Side-chain replacements in a minibinder against a putative phosphoglycerate mutase

The target is a putative phosphoglycerate mutase from Bacillales.

Target sequence: MYLIRHGETEWNQIRRIQGHSDIALNELGVRQAEQVADRLRGEKIHAFYSSDLSRARDTAAKIAGNFQSSVSTRTTLRERCYGEWEGLTYEEIRERFENQDEASCGIETFEDMQRRAVAAMTEIAGSHPGEAIVVVSHGGLINSFLHYVTVGEQGTGITRIDNTGITIFRYVDRRWELLSVNDTDHLKA

Starting binder sequence: MRVLRWLLGNEPLIRRYLRLFERLKEAAENREALEAMVRELGFDDMLDLWLQVRDVYKVLYATGRLDREEFERQMREGYAVFDRAFAVYRELSQ

A model of the two together, with the target as the first chain:
């Protein structure tokens, strides 16, 4: 499984919380999607998945286009839900929600995000035994899954996941194995 | 009580998150160390780490294992760390 973070958006650039908000790729994000698509052109990939958010779906579509294939979407591959924080900068969050309980803001817990990430990845991989697949998702979700597979040696608070960075997993005999993390060679000029 | 069940079943991982957060707090006292960490992880990932640590403290408080004064202190310290990290992040983005 090639697990890939979507390309850059304007809200990545200006540091607004995106979560479940549907923010499109910016110009750099489109170029990043083309670069990762070119990187994967020589691989034998049988299926393509993404979240239903346009930044992930459009990144996956660039990749799948080189294989004359379509993208299957899953809401369970969405980024962490940030509730009332969505669309705000960190400064705006601090001004508006200082000392507020994040549960009252509608923010998804790490446990719930990780559980849905593991369930989605396992269902997808389980339907493609022996086949290479592409999944395009979001930084927080990818890191929560990486945390699960490595029992906390990688993932949230440890591992950098860049836009279009490629993380590779193997799923065999109902077990996950990490093969490589955050490969960005396609972004180098 | 989902967070409580998660805590009880994941205590070694919870201790790892708390140790990572202590590393982040120590880095925040040294500008050069904090800058290196912001470049290594990115602000959004450090925020997700803090939110995970905050969930742990909320459960400890709700179950009587942490008093109100200590809970409020941990909340202030966590946000103070991220205020410094955000300031560094904005300077690096200029």
């Amino acid at each position: 499984m090639y697990l890939i973070r979507h390309g850059e958006t304007e809200w990545n650039q200006i540091r607004r919380i995106q979560g479940h908000s549907d923010i499109a790729l910016n110009e750099l994000g489109v170029r990043q999607a083309e670069q990762v698509a070119d990187r994967l052109r020589g691989e034998k990939i049988h299926a393509f998945y993404s979240s239903d958010l346009s930044r992930a779906r459009d990144t996956a579509a660039k990749i799948a286009g080189n294989f004359q294939s379509s993208v299957s979407t899953r809401t369970t591959l969405r980024e962490r839900c940030y509730g009332e924080w969505e669309g705000l900068t960190y400064e705006e969050i601090r001004e508006r929600f200082e000392n507020q309980d994040e549960a009252s803001c509608g923010i998804e817990t790490f446990e719930d995000m990780q559980r849905r990430a593991v369930a989605a990845m396992t269902e997808i991989a389980g339907s493609h035994p022996g086949e290479a697949i592409v999944v395009v998702s979001h930084g927080g979700l990818i890191n929560s899954f990486l945390h699960y597979v490595t029992v906390g040696e990688q993932g949230t608070g440890i591992t950098r996941i860049d836009n279009t960075g490629i993380t590779i997993f193997r799923y065999v005999d109902r077990r996950w194995e990490l093969l490589s993390v955050n490969d960005t060679d396609h972004l180098k000029a | 009580m989902r967070v409580l069940r998660w805590l009880l079943g994941n205590e070694p991982l919870i201790r790892r998150y708390l140790r990572l957060f202590e590393r982040l707090k120590e880095a925040a006292e040294n500008r050069e160390a904090l800058e290196a960490m912001v470049r290594e992880l990115g602000f959004d990932d450090m925020l997700d780490l803090w939110l995970q640590v905050r969930d742990v403290y909320k459960v400890l408080y709700a179950t009587g294992r942490l008093d109100r004064e200590e809970f409020e202190r941990q909340m202030r310290e966590g946000y103070a760390v991220f205020d410094r990290a955000f300031a560094v992040y904005r300077e690096l983005s200029q």

All structures and binding effects described here are predicted by computation, and none is measured in the laboratory.

The first candidate makes two replacements in the starting binder, R2->K and L41->Y, and its predicted engagement with the target is impaired. Binder R2 originally forms a salt bridge with target D112, while L41, in helix 2, rests against target G157 and I158. The candidate has no reliable modelled placement, so neither replacement can be singled out. The starting binder remains the template, the best design so far and the basis for the next candidate.

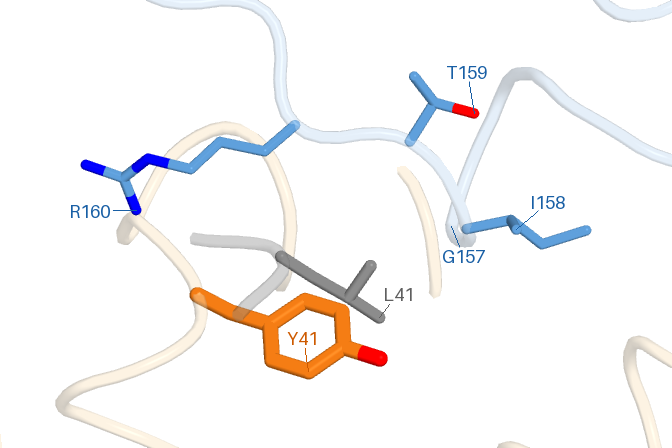
L41->Y beside target G157 and I158, with the old side chain in gray, the new one in orange and target residues in blue. Dashes in these pictures mark polar contacts in a single prediction; the text goes by what most predictions agree on, which may be fewer bonds.

With D45->T in helix 3, the binder is predicted to bind far better. The aspartate hydrogen-bonds to target N143 and the backbone of G157. Threonine instead lies against target G157 and I158 and hydrogen-bonds to the backbone of T159, while binder R16 and Y17 also gain contact with I158. This target loop probably prefers a small, neutral side chain, offering both a methyl and a hydroxyl, to a charge that is costly to bury. The candidate becomes the template.

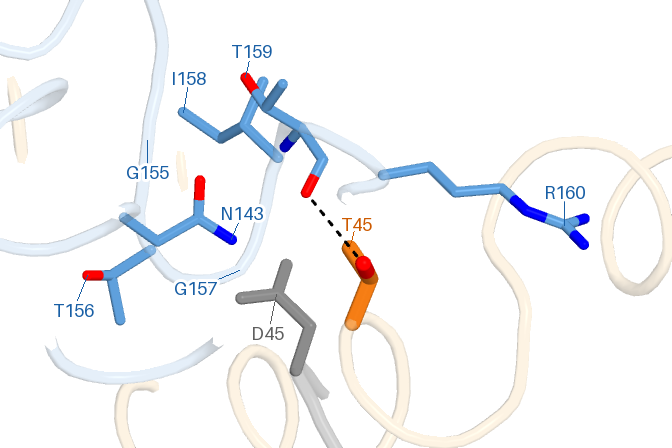
D45->T with target N143 and the stretch from G155 to R160.

For F43->Y together with F86->H, computed affinity shows no real departure from the template. Either ring at position 43, in helix 3, leans on target R15. In helix 4, histidine keeps the contacts of F86 with target Y90 and E91 and adds a hydrogen bond to E91, while binder W6 loses one to target E111. The exchange brings no net benefit, and the pair is not kept.

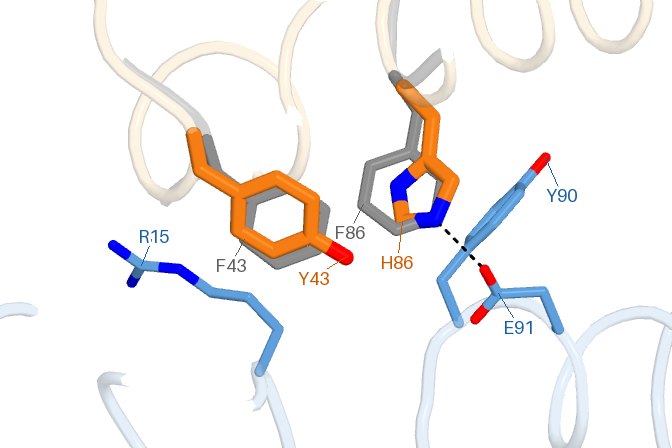
F43->Y and F86->H near target R15, Y90 and E91.

If the binder takes on T45->W and F86->K, its engagement is expected to be severely impaired. No dependable bound arrangement emerges. An indole may be too large for the place threonine occupies against target G157 and I158, but lysine also removes the ring that meets target Y90 and E91, and either change could be responsible. The template keeps T45 and F86.

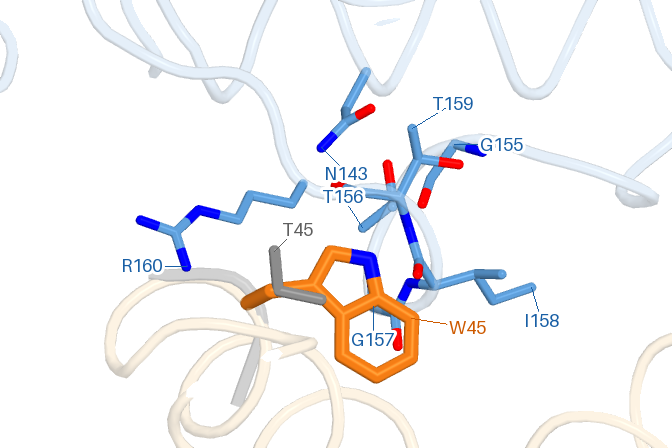
T45->W laid onto the template's pose, beside target N143 and G155 to R160.

With F43->Y alone, the binder is predicted to bind about as well as the template. Contact with target R15 persists, and the added hydroxyl finds no partner. Binder L47 and W50 gain contact with target Y90, whereas helix 4 loses interactions with Y90 and E91. These shifts may offset one another, and F43 stays.

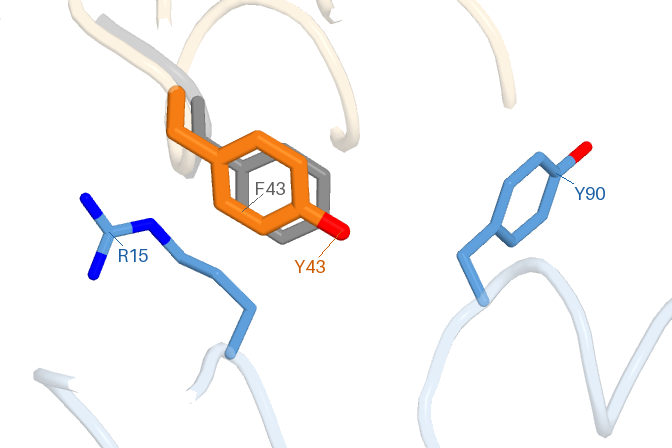
F43->Y beside target R15 and Y90.

The modelled affinity for L13->F, in helix 1, is level with that of the template. Leucine touches target H147, and phenylalanine preserves this contact while extending to target G152. There seems to be room for a larger hydrophobic group but little reward for it, and the replacement is not carried forward.

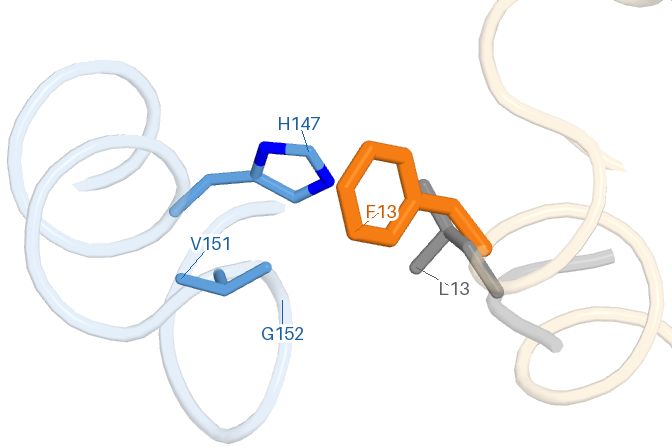
L13->F with target H147, V151 and G152.

If the binder acquires G42->Y, its predicted engagement is greatly weakened. The glycine, in the loop before helix 3, only grazes target R160. Tyrosine lies against R160 and hydrogen-bonds to target R15, but binder F43 loses its contact with R15 and binder W6 its hydrogen bond to target E111. Glycine may permit a turn or a close approach that a bulky residue hinders, whatever contacts it adds. The template is unchanged.

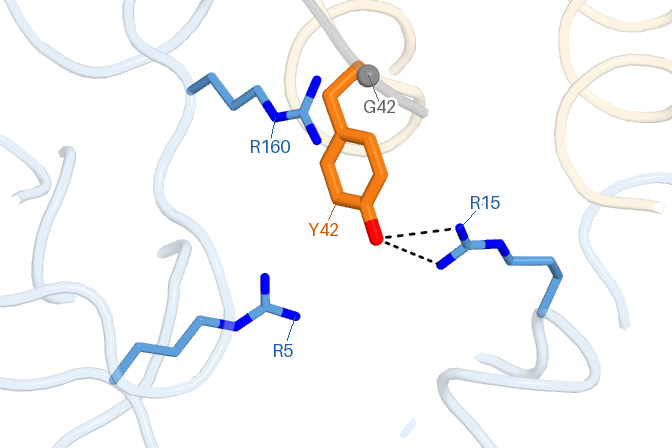
G42->Y among target R5, R15 and R160.

With Y17->F in helix 1, binding is computed to be about the same. Removing the hydroxyl removes a hydrogen bond to the backbone of target T156. The ring still meets T156, although it and binder R16 both leave target I158. The hydrogen bond apparently contributes little overall, perhaps because its partners must give up water to form it. The template retains Y17.

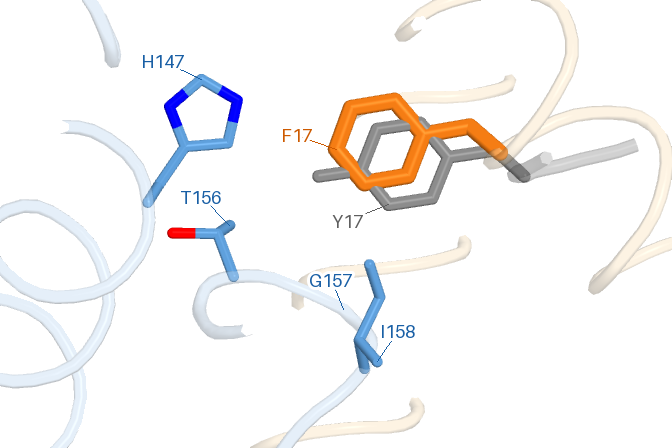
Y17->F near target H147, T156 and I158.

Predicted affinity with L47->F, in helix 3, improves on the template. Leucine only just reaches target I17 and Y90, whereas phenylalanine packs against both and against target W85. The broader ring probably fills a hydrophobic, largely aromatic recess that leucine leaves partly empty. This candidate, carrying T45 and F47, becomes the template.

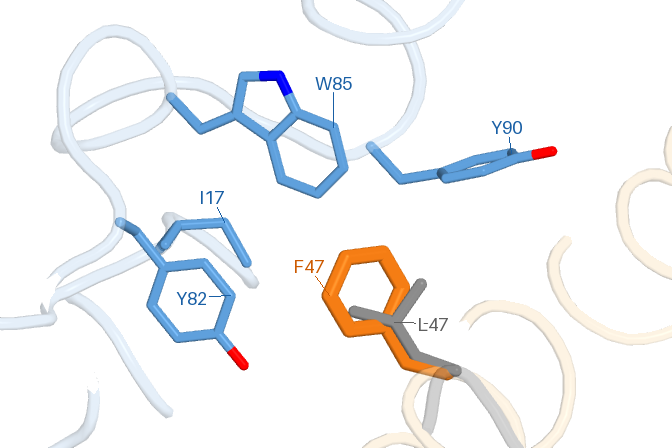
L47->F among target I17, Y82, W85 and Y90.

If the binder takes on G42->Y and D48->K, its engagement is expected to fall sharply. In the template, G42 skims target R160 and D48, in helix 3, sits against target T156, but the candidate cannot be placed with any certainty. G42->Y was already very damaging alone, so the result says little about the charge reversal at position 48. Neither is adopted.

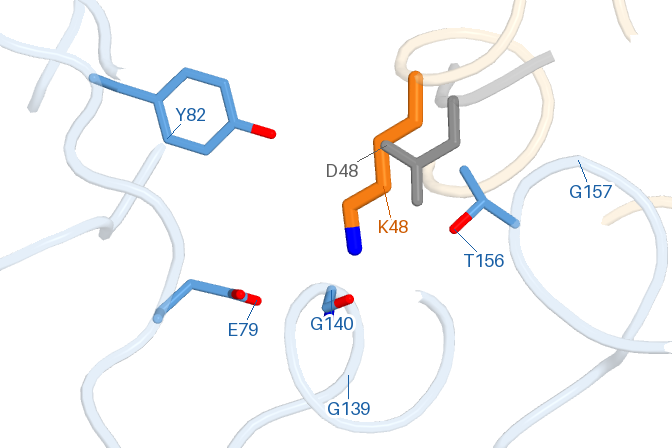
D48->K with target E79, Y82, T156 and G157.

With F47->E in place, the binder is predicted to bind far worse, and no trustworthy complex is obtained. The replacement exchanges the ring lying against target I17, W85 and Y90 for a carboxylate, which is poorly suited to nonpolar surroundings. The order of phenylalanine, then leucine, then glutamate suggests that this site rewards hydrophobic bulk. F47 stays.

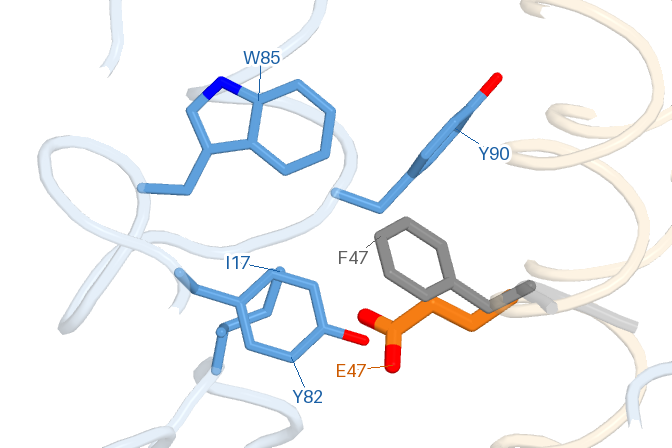
F47->E among target I17, Y82, W85 and Y90.

Computed affinity for R90->K, in helix 4, is essentially that of the template. Lysine maintains the salt bridge that arginine makes with target E91, so either positively charged group appears to serve. The template keeps its arginine.

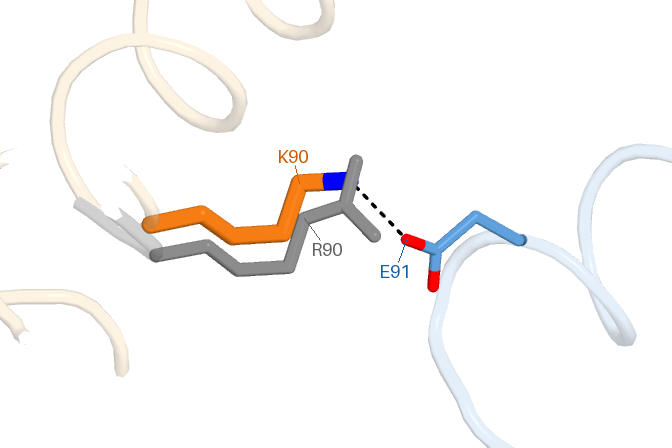
R90->K opposite target E91.

If the binder receives L51->V and Q52->F, its modelled engagement is badly impaired. These helix 3 neighbours contact target W85 and T156, respectively, in the template; the candidate's own contacts are too uncertain to read. Valine is shorter than leucine and less favourable in a helix, and phenylalanine puts a rigid ring where a flexible amide was. Either could spoil the fit, and both are set aside.

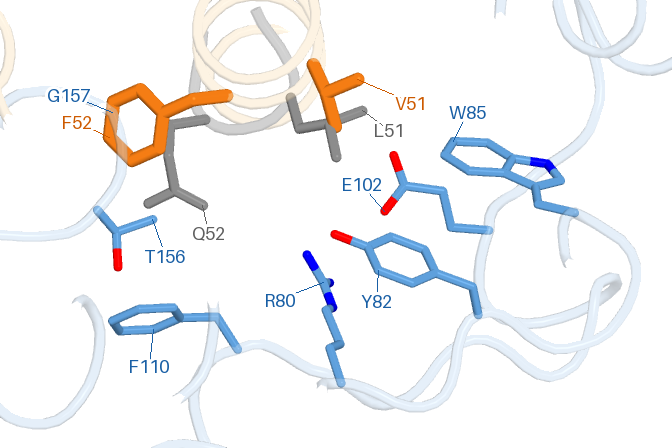
L51->V and Q52->F laid onto the template's pose, near target Y82, W85, F110 and T156.

With F43->I, the binder is expected to bind much as before. Isoleucine touches target R15 and Y90 as phenylalanine does, although binder R16 loses its salt bridge to target E153 and its contact with I158. Taken with the tyrosine candidate, this suggests that position 43 can supply its packing surface without an aromatic ring. The template stands.

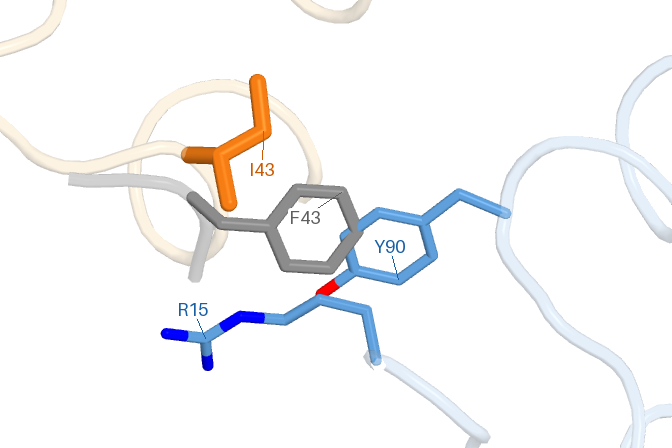
F43->I beside target R15 and Y90.

For D44->P with D83->A, predicted affinity declines steeply from the template. Binder D44, early in helix 3, forms a salt bridge with target R5. Binder D83, in helix 4, forms another with target R94 and hydrogen-bonds to target Y90. Proline and alanine lose all of these and scarcely reach the target. The missing charge pairs are a likely cause, though proline may also disturb the backbone, and the two replacements cannot be separated. Both aspartates are retained.

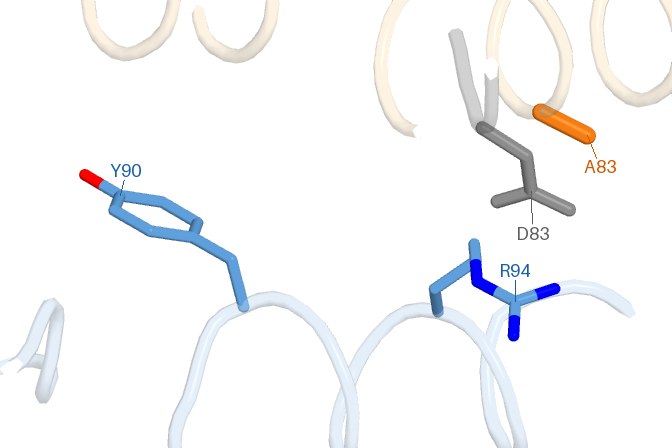
D83->A beside target Y90 and R94.

If the binder takes on L4->S and P12->R, its engagement is predicted to be enhanced. Loop position 4 makes no lasting target contact before or after. P12, in helix 1, makes none either, but arginine forms a salt bridge with target E153 and a hydrogen bond to the backbone of V151. Binder W6 also settles against target F110, E111 and Q114. The arginine offers the more direct explanation, although neither replacement is tested alone. Both enter the template.

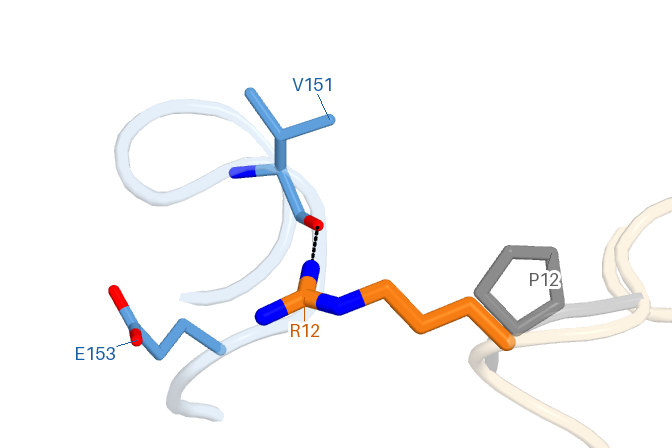
P12->R with target V151 and E153.

With W6->N in the binder's N-terminal loop, modelled binding is about the same. Tryptophan spans target F110, E111, Q114, H147 and T156. Asparagine keeps only F110 and E111, but its backbone and binder S4 both gain hydrogen bonds to E111. These may compensate, or the indole's broad contact may be worth less than it appears. W6 is kept.

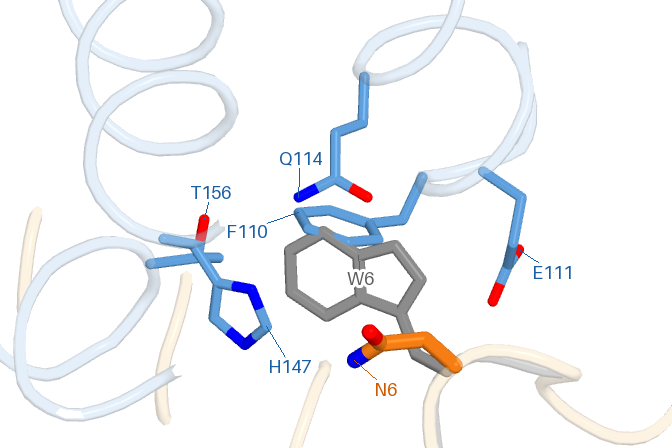
W6->N near target F110, E111, Q114, H147 and T156.

The best design overall carries L4->S, P12->R, D45->T and L47->F. It is predicted to bind far better than the starting binder, and its interface is modelled with confidence.

Final binder sequence: MRVSRWLLGNERLIRRYLRLFERLKEAAENREALEAMVRELGFDTMFDLWLQVRDVYKVLYATGRLDREEFERQMREGYAVFDRAFAVYRELSQ

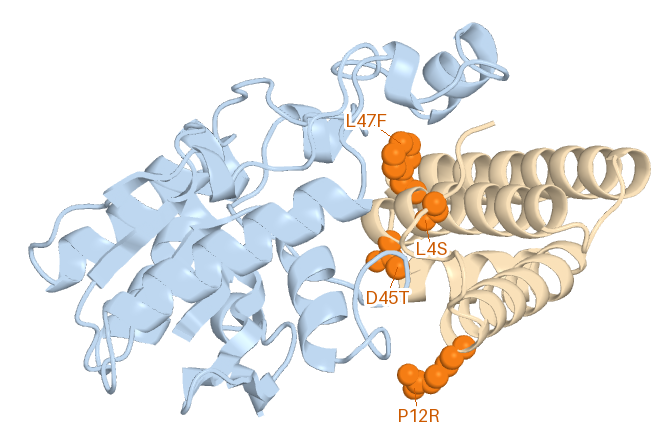
The whole final complex, with the target in pale blue, the binder in pale orange and side chains that differ from the start as orange spheres.

The predictions favor a binder whose helix 3 carries the interface, with a small, neutral threonine at position 45 against the target loop from G157 to T159, and an aromatic ring at 47 among target I17, Y82, W85, Y90 and I93. They also favor arginine at 12 beside target E153, tested only alongside serine at 4. Paired replacements support keeping aspartates at 44 and 83, opposite target R5 and R94, and keeping binder L51 and Q52 against target W85, F110 and T156, without showing which member of each pair matters more.

Binder positions 6, 13, 17, 43, 86 and 90 accept the alternatives tried with little predicted change. The clearest things to avoid are a negative charge at 47 and a bulky ring in place of the loop glycine at 42. Aspartate at 45 is also disfavored, as, less certainly, is a very large side chain there.